# Nanobody recognition of an Lrp/AsnC family regulator

The target was an Lrp/AsnC family transcriptional regulator from Weeksellaceae, possibly a single domain of it. The site comprised a helical surface, the loop following it and neighbouring strands.

Target sequence: MFVEIELDTDKIEFIDEIERTFSKVPQIQQCYYVTGEVDFVLVMVVNTMQEYELLTRQLFFSNTNIKRFKTFVNMHTVKNGLQIPIPGK

Starting nanobody: EVQLVESGGGLVQPGRSLTLSCAASGFTGEAFLEGWYRQAPGKQRELVAAITKYGTDYADSVKGRFTISRDNAKNSIYLQMNSLRPEDTALYYCARLDYNGDWLERVWGQGTQVTVSS

The two are predicted to dock like this:
């Protein structure tokens, strides 16, 4: 799964807290703080949609500064080994 | 589109109970997540209670005293607050995660004040 995240703050202490939180989540295998319209881009790996929903609940509840999430679920793998694009380019 | 309206706040004595209500309107699907947050003066907004199709979750400071519930027919969630303490004084917000197009977005209510004072 690929996830784009928008925050409702640009204060560095809150961004640092969110980065620390994301780095502790094993299902978040890649995490990028980026420029542009969104603040973070994640690569999340989960076993079930149920696990994804529980994780999303925990992240949104633990981080009141997360405004919105956009998720791209792999429907079909066309290529293997692709890296998540770095947003802002 | 989605609108959250809280009610039931007020001034109560310590040890008493209060029930907050949050009516949702304008959404077109199952809520991904619903919950209650609170913000005391000079503090950050913090989670109080959450409800999903998988169950409920509570902040440690309210566990055993507060209960979140949902009435799907009325499209509403509730917070039953028992054994209220002065530390529970805060502006209480209802929140809902819902899809708007491809975005999963948090929607906040306007808040309802709860004041616990002797």
């Amino acid at each position: 799964m690929f996830v784009e995240i928008e925050l409702d703050t640009d204060k560095i202490e809150f961004i640092d807290e969110i980065e620390r939180t994301f780095s502790k989540v094993p299902q978040i295998q890649q995490c990028y703080y980026v420029t542009g319209e969104v603040d973070f881009v994640l690569v999340m790996v989960v076993n079930t949609m149920q696990e994804y929903e529980l994780l999303t609940r925990q992240l949104f509840f633990s981080n009141t500064n997360i405004k919105r999430f956009k998720t791209f679920v792999n429907m079909h793998t066309v290529k293997n080994g692709l890296q998540i694009p770095i947003p802002g380019k | 589109e989605v609108q959250l309206v809280e009610s039931g706040g007020g001034l109560v004595q310590p040890g008493r109970s209060l029930t907050l209500s949050c009516a949702a309107s304008g959404f077109t699907g199952e809520a991904f997540l619903e919950g209650w947050y609170r913000q005391a003066p000079g503090k950050q907004r913090e989670l109080v209670a959450a409800i999903t199709k998988y169950g409920t979750d509570y902040a440690d400071s309210v566990k055993g005293r507060f209960t979140i519930s949902r009435d799907n027919a009325k499209n509403s969630i509730y917070l039953q607050m028992n054994s209220l303490r002065p530390e529970d004084t805060a502006l209480y917000y209802c929140a809902r995660l819902d899809y708007n197009g491809d975005w999963l977005e948090r929607v906040w209510g306007q808040g309802t004040q709860v004041t616990v004072s002797s």

Numbering runs sequentially along each chain, without an antibody scheme. All structures and outcomes were computed rather than measured, and real binding may differ.

## A50->Y + R106->T

In the starting binder, A50 in CDR2 lay against target F61. R106 in CDR3 hydrogen-bonded to the target backbone at F60, N63 and T64 and paired its main chain with K67. Given tyrosine and threonine in their places, the model expected greatly diminished binding. No reliable pose emerged; crowding at F61 and lost hydrogen bonds were both plausible causes.

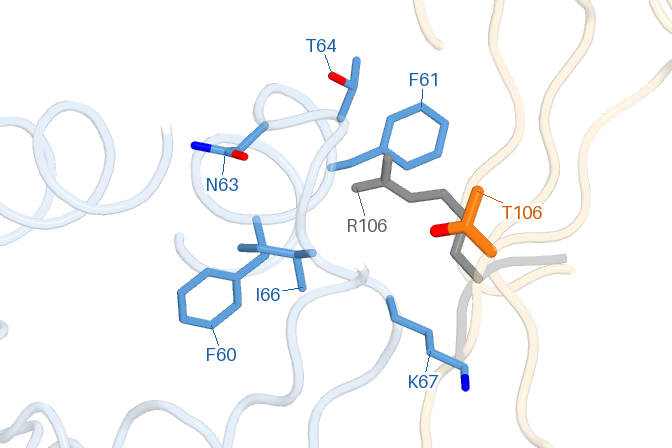
Binder R106->T, with the old side chain gray, the new one orange, and target residues including F60, N63 and T64 blue. The close-ups each come from a single predicted structure, whose polar contacts are dashed; only those that persist from model to model count as bonds in the text.

## T52->G + R106->G

This candidate removed the side chains of binder R106 and of T52, which touched target R57. Put simply, it was predicted to stick far less tightly than the start. The model could not place it confidently, perhaps because glycine offered nothing to reach the target's loop.

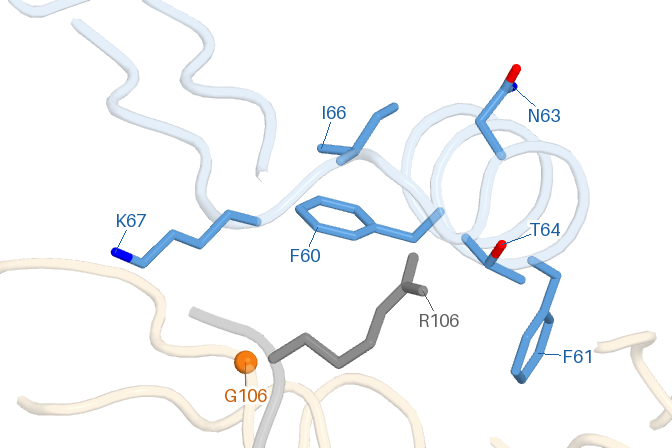
R106->G, overlaid on the earlier pose, beside target F60, N63 and T64.

## L33->K + Y54->R

Binder L33 in CDR1 contacted target R57 and F61, while Y54 in CDR2 touched target Q50 and L54 and hydrogen-bonded to E53. Making both positions basic was modelled as strongly affinity-reducing. The pose became uncertain, possibly because positive charge suited neither the target's F61 ring nor its R57.

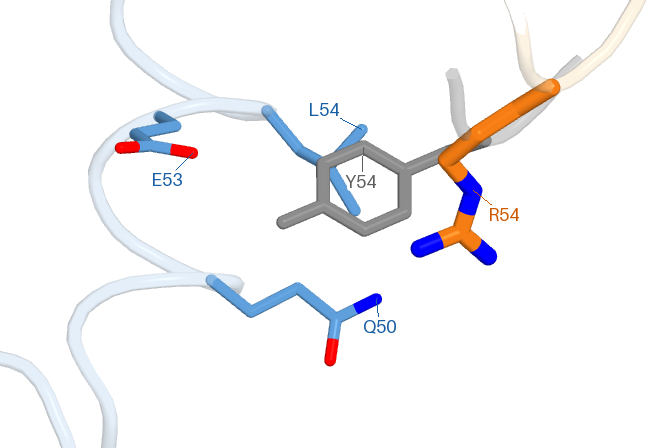
Y54->R beside target Q50, E53 and L54.

## Y54->E + L97->M

Here glutamate replaced binder Y54, the partner of target E53, and methionine replaced CDR3 residue L97, which rested on target F60. Predicted affinity improved, and this candidate became the running best.

M97 reached target F61 and F69. In the binder's framework, Y37 gained a hydrogen bond to the target's F61 backbone, R45 met T64 and L47 met S62, although binder D102 lost its salt bridge to target K70. Because E54 placed a like charge against target E53, improved packing seemed the likelier explanation, but neither replacement was tested alone.

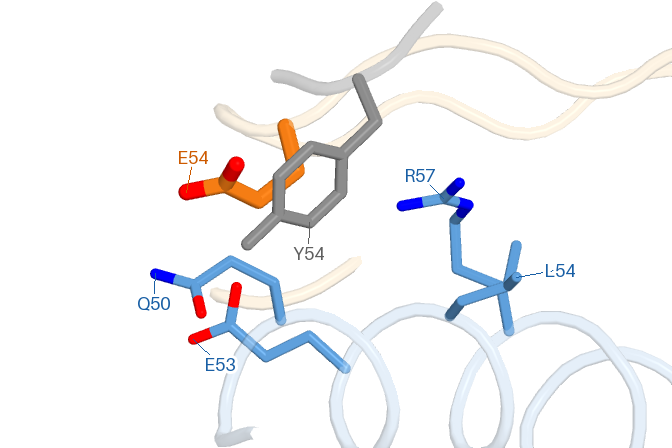
Y54->E beside target Q50, E53, L54 and R57.

## G55->Y + R106->Y

Binder G55 grazed target R57, and R106 now hydrogen-bonded to the target backbone at F60, F61, N63 and I66. Given tyrosine at both positions, the model expected much weaker binding than for the running best. No dependable pose remained. A single hydroxyl probably could not stand in for arginine's several hydrogen-bond donors.

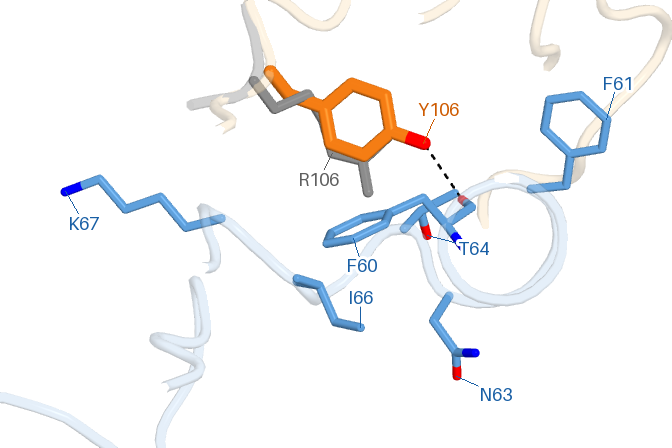
R106->Y beside target F60, F61, N63 and I66.

## D57->W + W103->L

Binder D57 formed a salt bridge with target R57, and W103 in CDR3 spread across target E4, V38, R68, F69 and K70. With tryptophan and leucine respectively, the binder was predicted to hold far less tightly. W57 still touched the arginine without pairing charges, and L103 reached only R68 and K70. Either loss could have mattered.

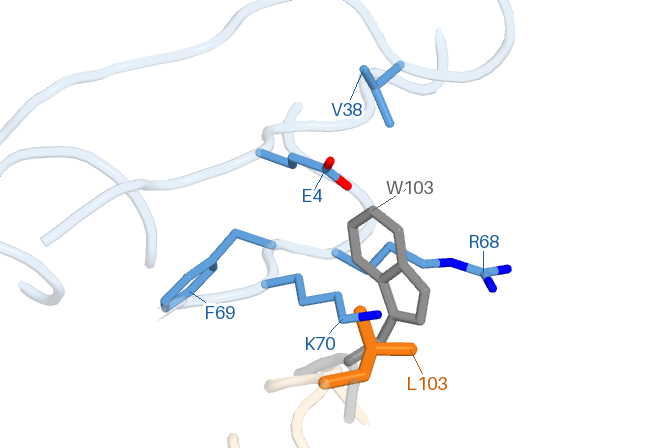
W103->L among target E4, V38, R68, F69 and K70.

## F32->Y + W103->D

Tyrosine replaced binder F32, a CDR1 neighbour of target E53, and aspartate replaced the broadly packed W103. The variant was modelled as affinity-reducing. Y32 hydrogen-bonded to target T56 and touched F69, while D103 formed a salt bridge with target R68. These gains apparently did not repay the loss of the indole's wide surface.

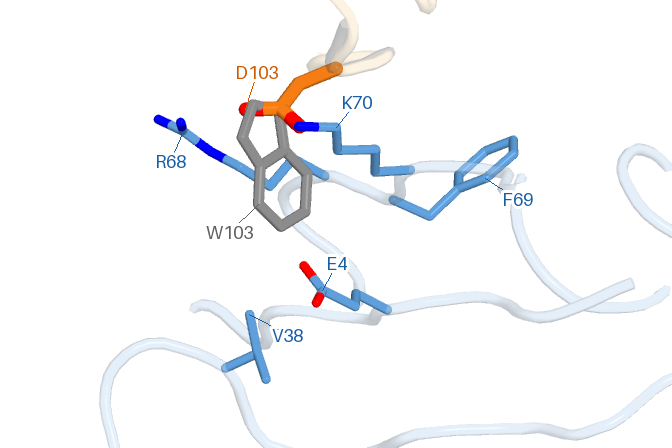
W103->D among target E4, V38, R68, F69 and K70.

## D102->T + R106->Y

Threonine replaced binder D102, which lay against target K70, and tyrosine replaced the backbone-binding R106. Predicted affinity declined steeply from the running best. There was no trustworthy pose to inspect, but the recurrence of R106->Y cast suspicion on the arginine's removal.

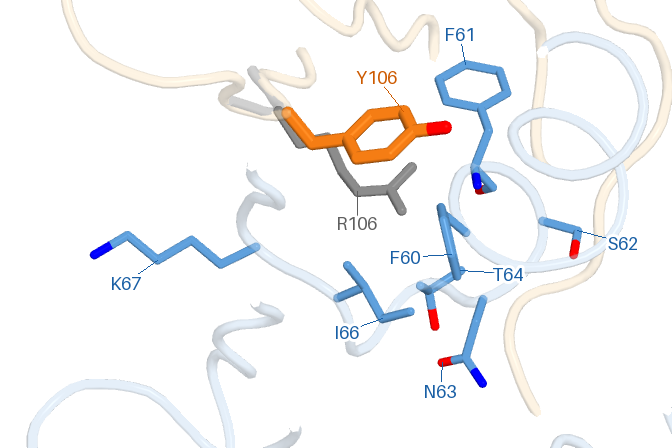
R106->Y, overlaid on the earlier pose, beside target F60 through T64, I66 and K67.

## E105->N + R106->I

Binder E105 rested on target R68, next to R106 and its backbone bonds. Given asparagine and isoleucine there, the model expected sharply diminished binding. The complex could not be placed with confidence, consistent with isoleucine's lack of side-chain donors.

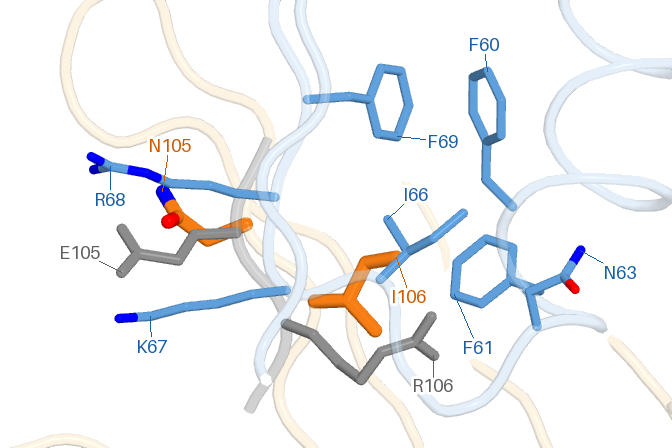
E105->N + R106->I beside target F61, N63, K67 and R68.

## T52->G + E105->D

This candidate trimmed binder T52, by now hydrogen-bonded to target R57, to glycine, and shortened E105, on target R68, to aspartate. It was predicted to stick more tightly and became the running best.

G52 only brushed target E53 and R57, and D105 stayed on R68, so the contacts did not explain the gain. The result did suggest that the earlier T52->G + R106->G candidate had suffered mainly from losing its arginine.

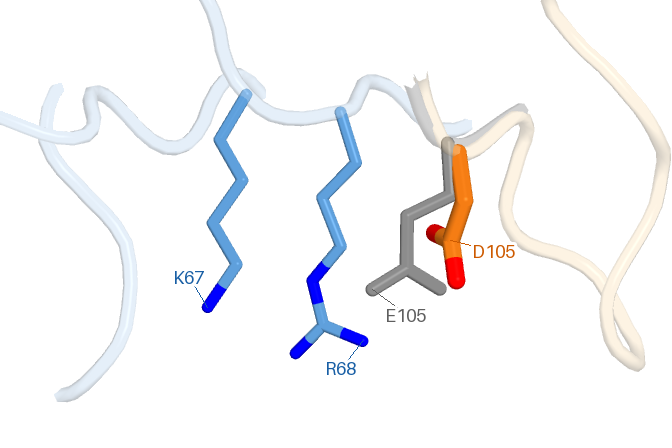
E105->D beside target K67 and R68.

## D57->Y + A95->W

Binder D57 paired with target R57, while A95, at the base of CDR3, scarcely reached target F61. Introducing tyrosine and tryptophan was modelled as strongly affinity-reducing. No convincing pose resulted; a lost salt bridge and excess bulk were both possible reasons.

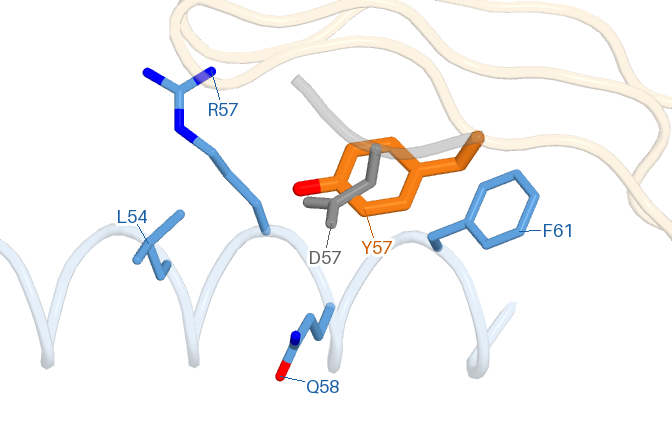
D57->Y beside target L54, R57, Q58 and F61.

## M97->T + L104->F

Binder M97 touched target F61 and F69, and L104 both packed against F69 and paired with its backbone. With threonine and phenylalanine respectively, predicted affinity declined from the running best. F104 preserved both interactions, whereas T97 kept only F61, suggesting that a short polar side chain filled this aromatic patch poorly.

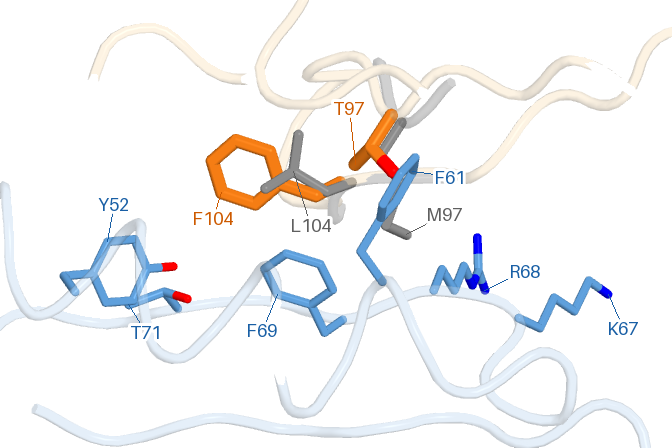
M97->T + L104->F beside target Y52, F61, R68 and F69.

## F32->L + W103->S

Binder F32 now contacted target E53, T56 and F69, and W103 still covered the strands. Given leucine and serine in their places, the model expected diminished binding. L32 made no persistent contact and S103 touched only target K70, so lost aromatic packing was the likely cause.

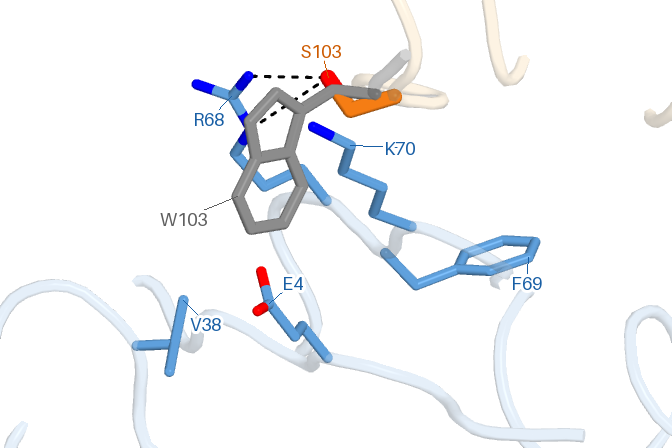
W103->S among target E4, V38, R68, F69 and K70.

## A50->M + M97->I

Methionine replaced binder A50, on target F61, and isoleucine replaced M97, on target F61 and F69. Put simply, the candidate was predicted to stick much less tightly. M50 added contact with target R57, I97 traded target F69 for F60, and framework contacts from R45 to target T64 and L47 to S62 disappeared. Added bulk or branching may have shifted how the binder sat.

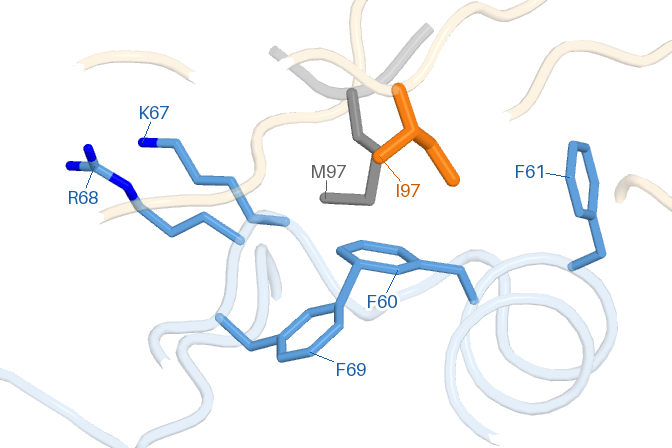
M97->I beside target F60, F61 and F69.

## E34->D + M97->F

Binder E34 in CDR1 lay just within reach of target F61, while M97 spanned target F61 and F69. The variant with aspartate and phenylalanine was modelled as affinity-enhancing and became the running best.

F97 engaged target F60, F61 and F69 together, whereas D34 remained marginal. A ring fitting among three phenylalanines was a reasonable explanation, although a contribution from D34 could not be excluded.

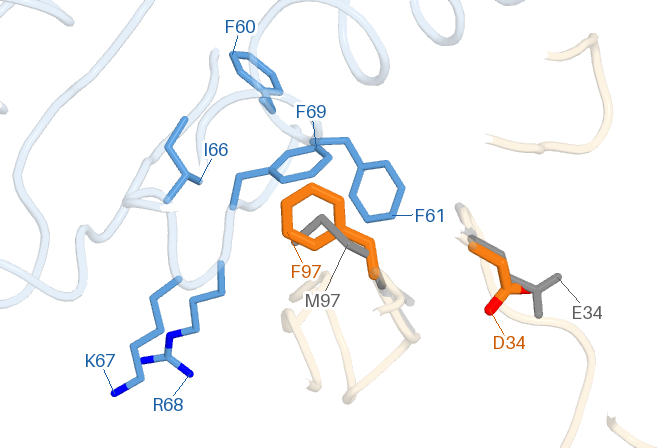
E34->D + M97->F beside target F60, F61 and F69.

## G55->D + W103->H

Aspartate replaced binder G55, which skimmed target E53 and R57, and histidine replaced W103 on the strands. Predicted affinity fell far below the running best. D55 formed a salt bridge with target R57, but H103 lost target E4, V38 and F69. The smaller ring seemed unable to cover what tryptophan had.

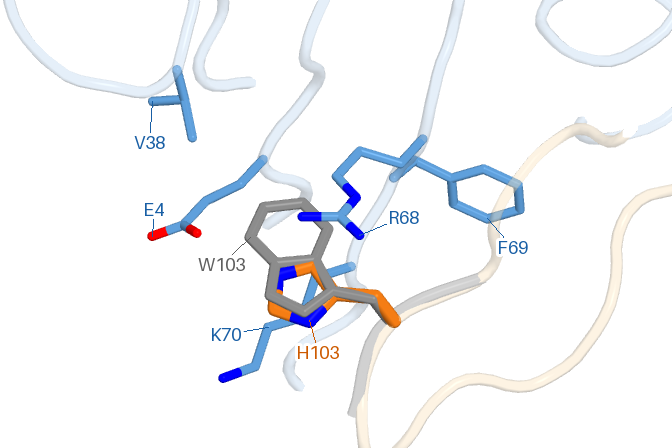
W103->H among target E4, V38, R68, F69 and K70.

## D105->K + R106->K

Binder D105 lay on target R68, and R106 held the backbone around the target's loop. Given lysine at both positions, the model expected weaker binding. K105 still touched R68, now as a like charge. K106 kept the bonds to target F61, N63, I66 and K67 but lost the F60 bond and F61 packing, suggesting that lysine only partly imitated arginine.

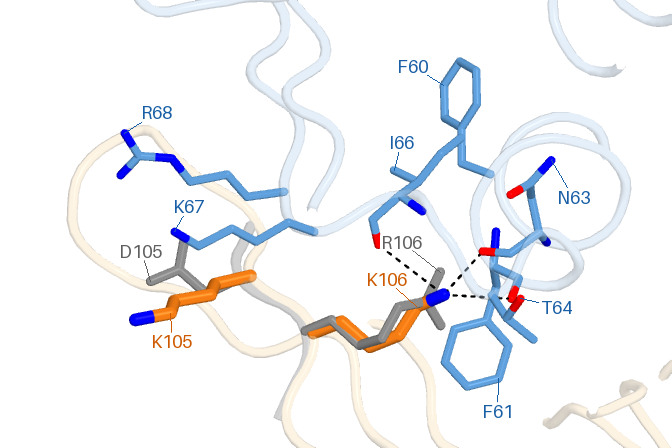
D105->K + R106->K beside target F60, F61, N63, I66 and R68.

## L33->I + R106->Y

Isoleucine replaced binder L33, which touched target E53, T56, R57 and F61, and tyrosine replaced R106 at the target's loop. This candidate was predicted to hold far less tightly. I33 lost only E53, while Y106 bonded to the target backbone at F60 and F61 but no longer at N63, I66 or K67. The reduced network probably mattered more.

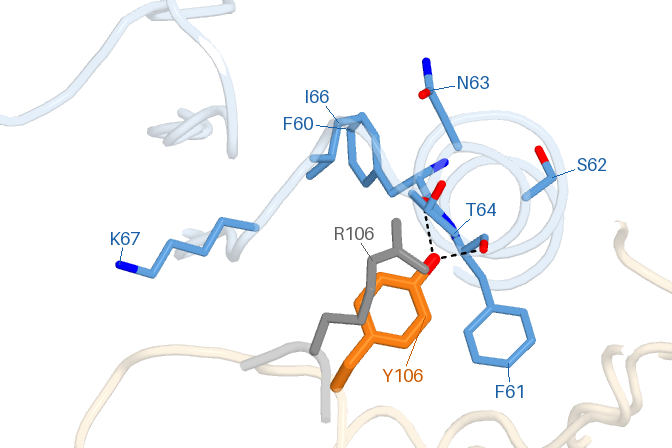
R106->Y beside target F60, F61, N63, I66 and K67.

## What the target wanted from a binder

The best design overall was the E34->D + M97->F candidate, which also carried T52->G + Y54->E + E105->D. Its predicted binding was far better than that of the start, with moderate confidence in the interface.

Final nanobody: EVQLVESGGGLVQPGRSLTLSCAASGFTGEAFLDGWYRQAPGKQRELVAAIGKEGTDYADSVKGRFTISRDNAKNSIYLQMNSLRPEDTALYYCARFDYNGDWLDRVWGQGTQVTVSS

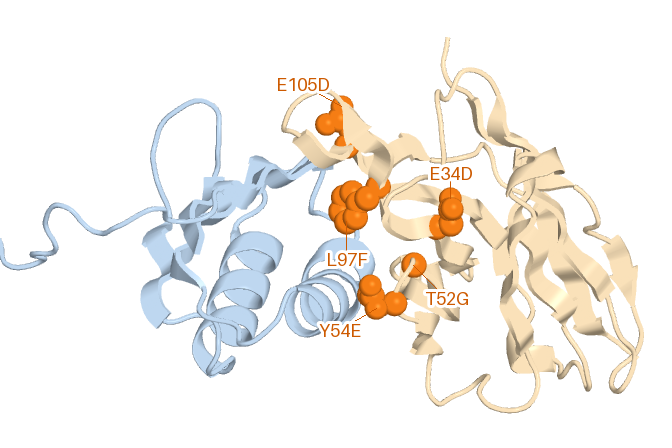
The final complex, with the target pale blue, the binder pale orange and side chains differing from the start as orange spheres.

The predictions favored an interface carried largely by the binder's CDR3: arginine at 106 to bond with the backbone around the target's loop, tryptophan at 103 to cover the strands, and phenylalanine at 97 among target F60, F61 and F69. The main chains of binder L104 and R106 paired with target F69 and K67. Around these, the favored designs kept hydrophobic F32 and L33 against the target's helix, Y37, L47 and a small A50 around target F61, and D57 opposite target R57.

Because replacements came in pairs, these individual preferences remained inferences. The predictions disfavored every candidate that replaced binder R106 or shrank W103, even where new salt bridges formed. They also disfavored those with bulky residues at binder positions 50, 55, 57 or 95, or a beta-branched side chain at 97.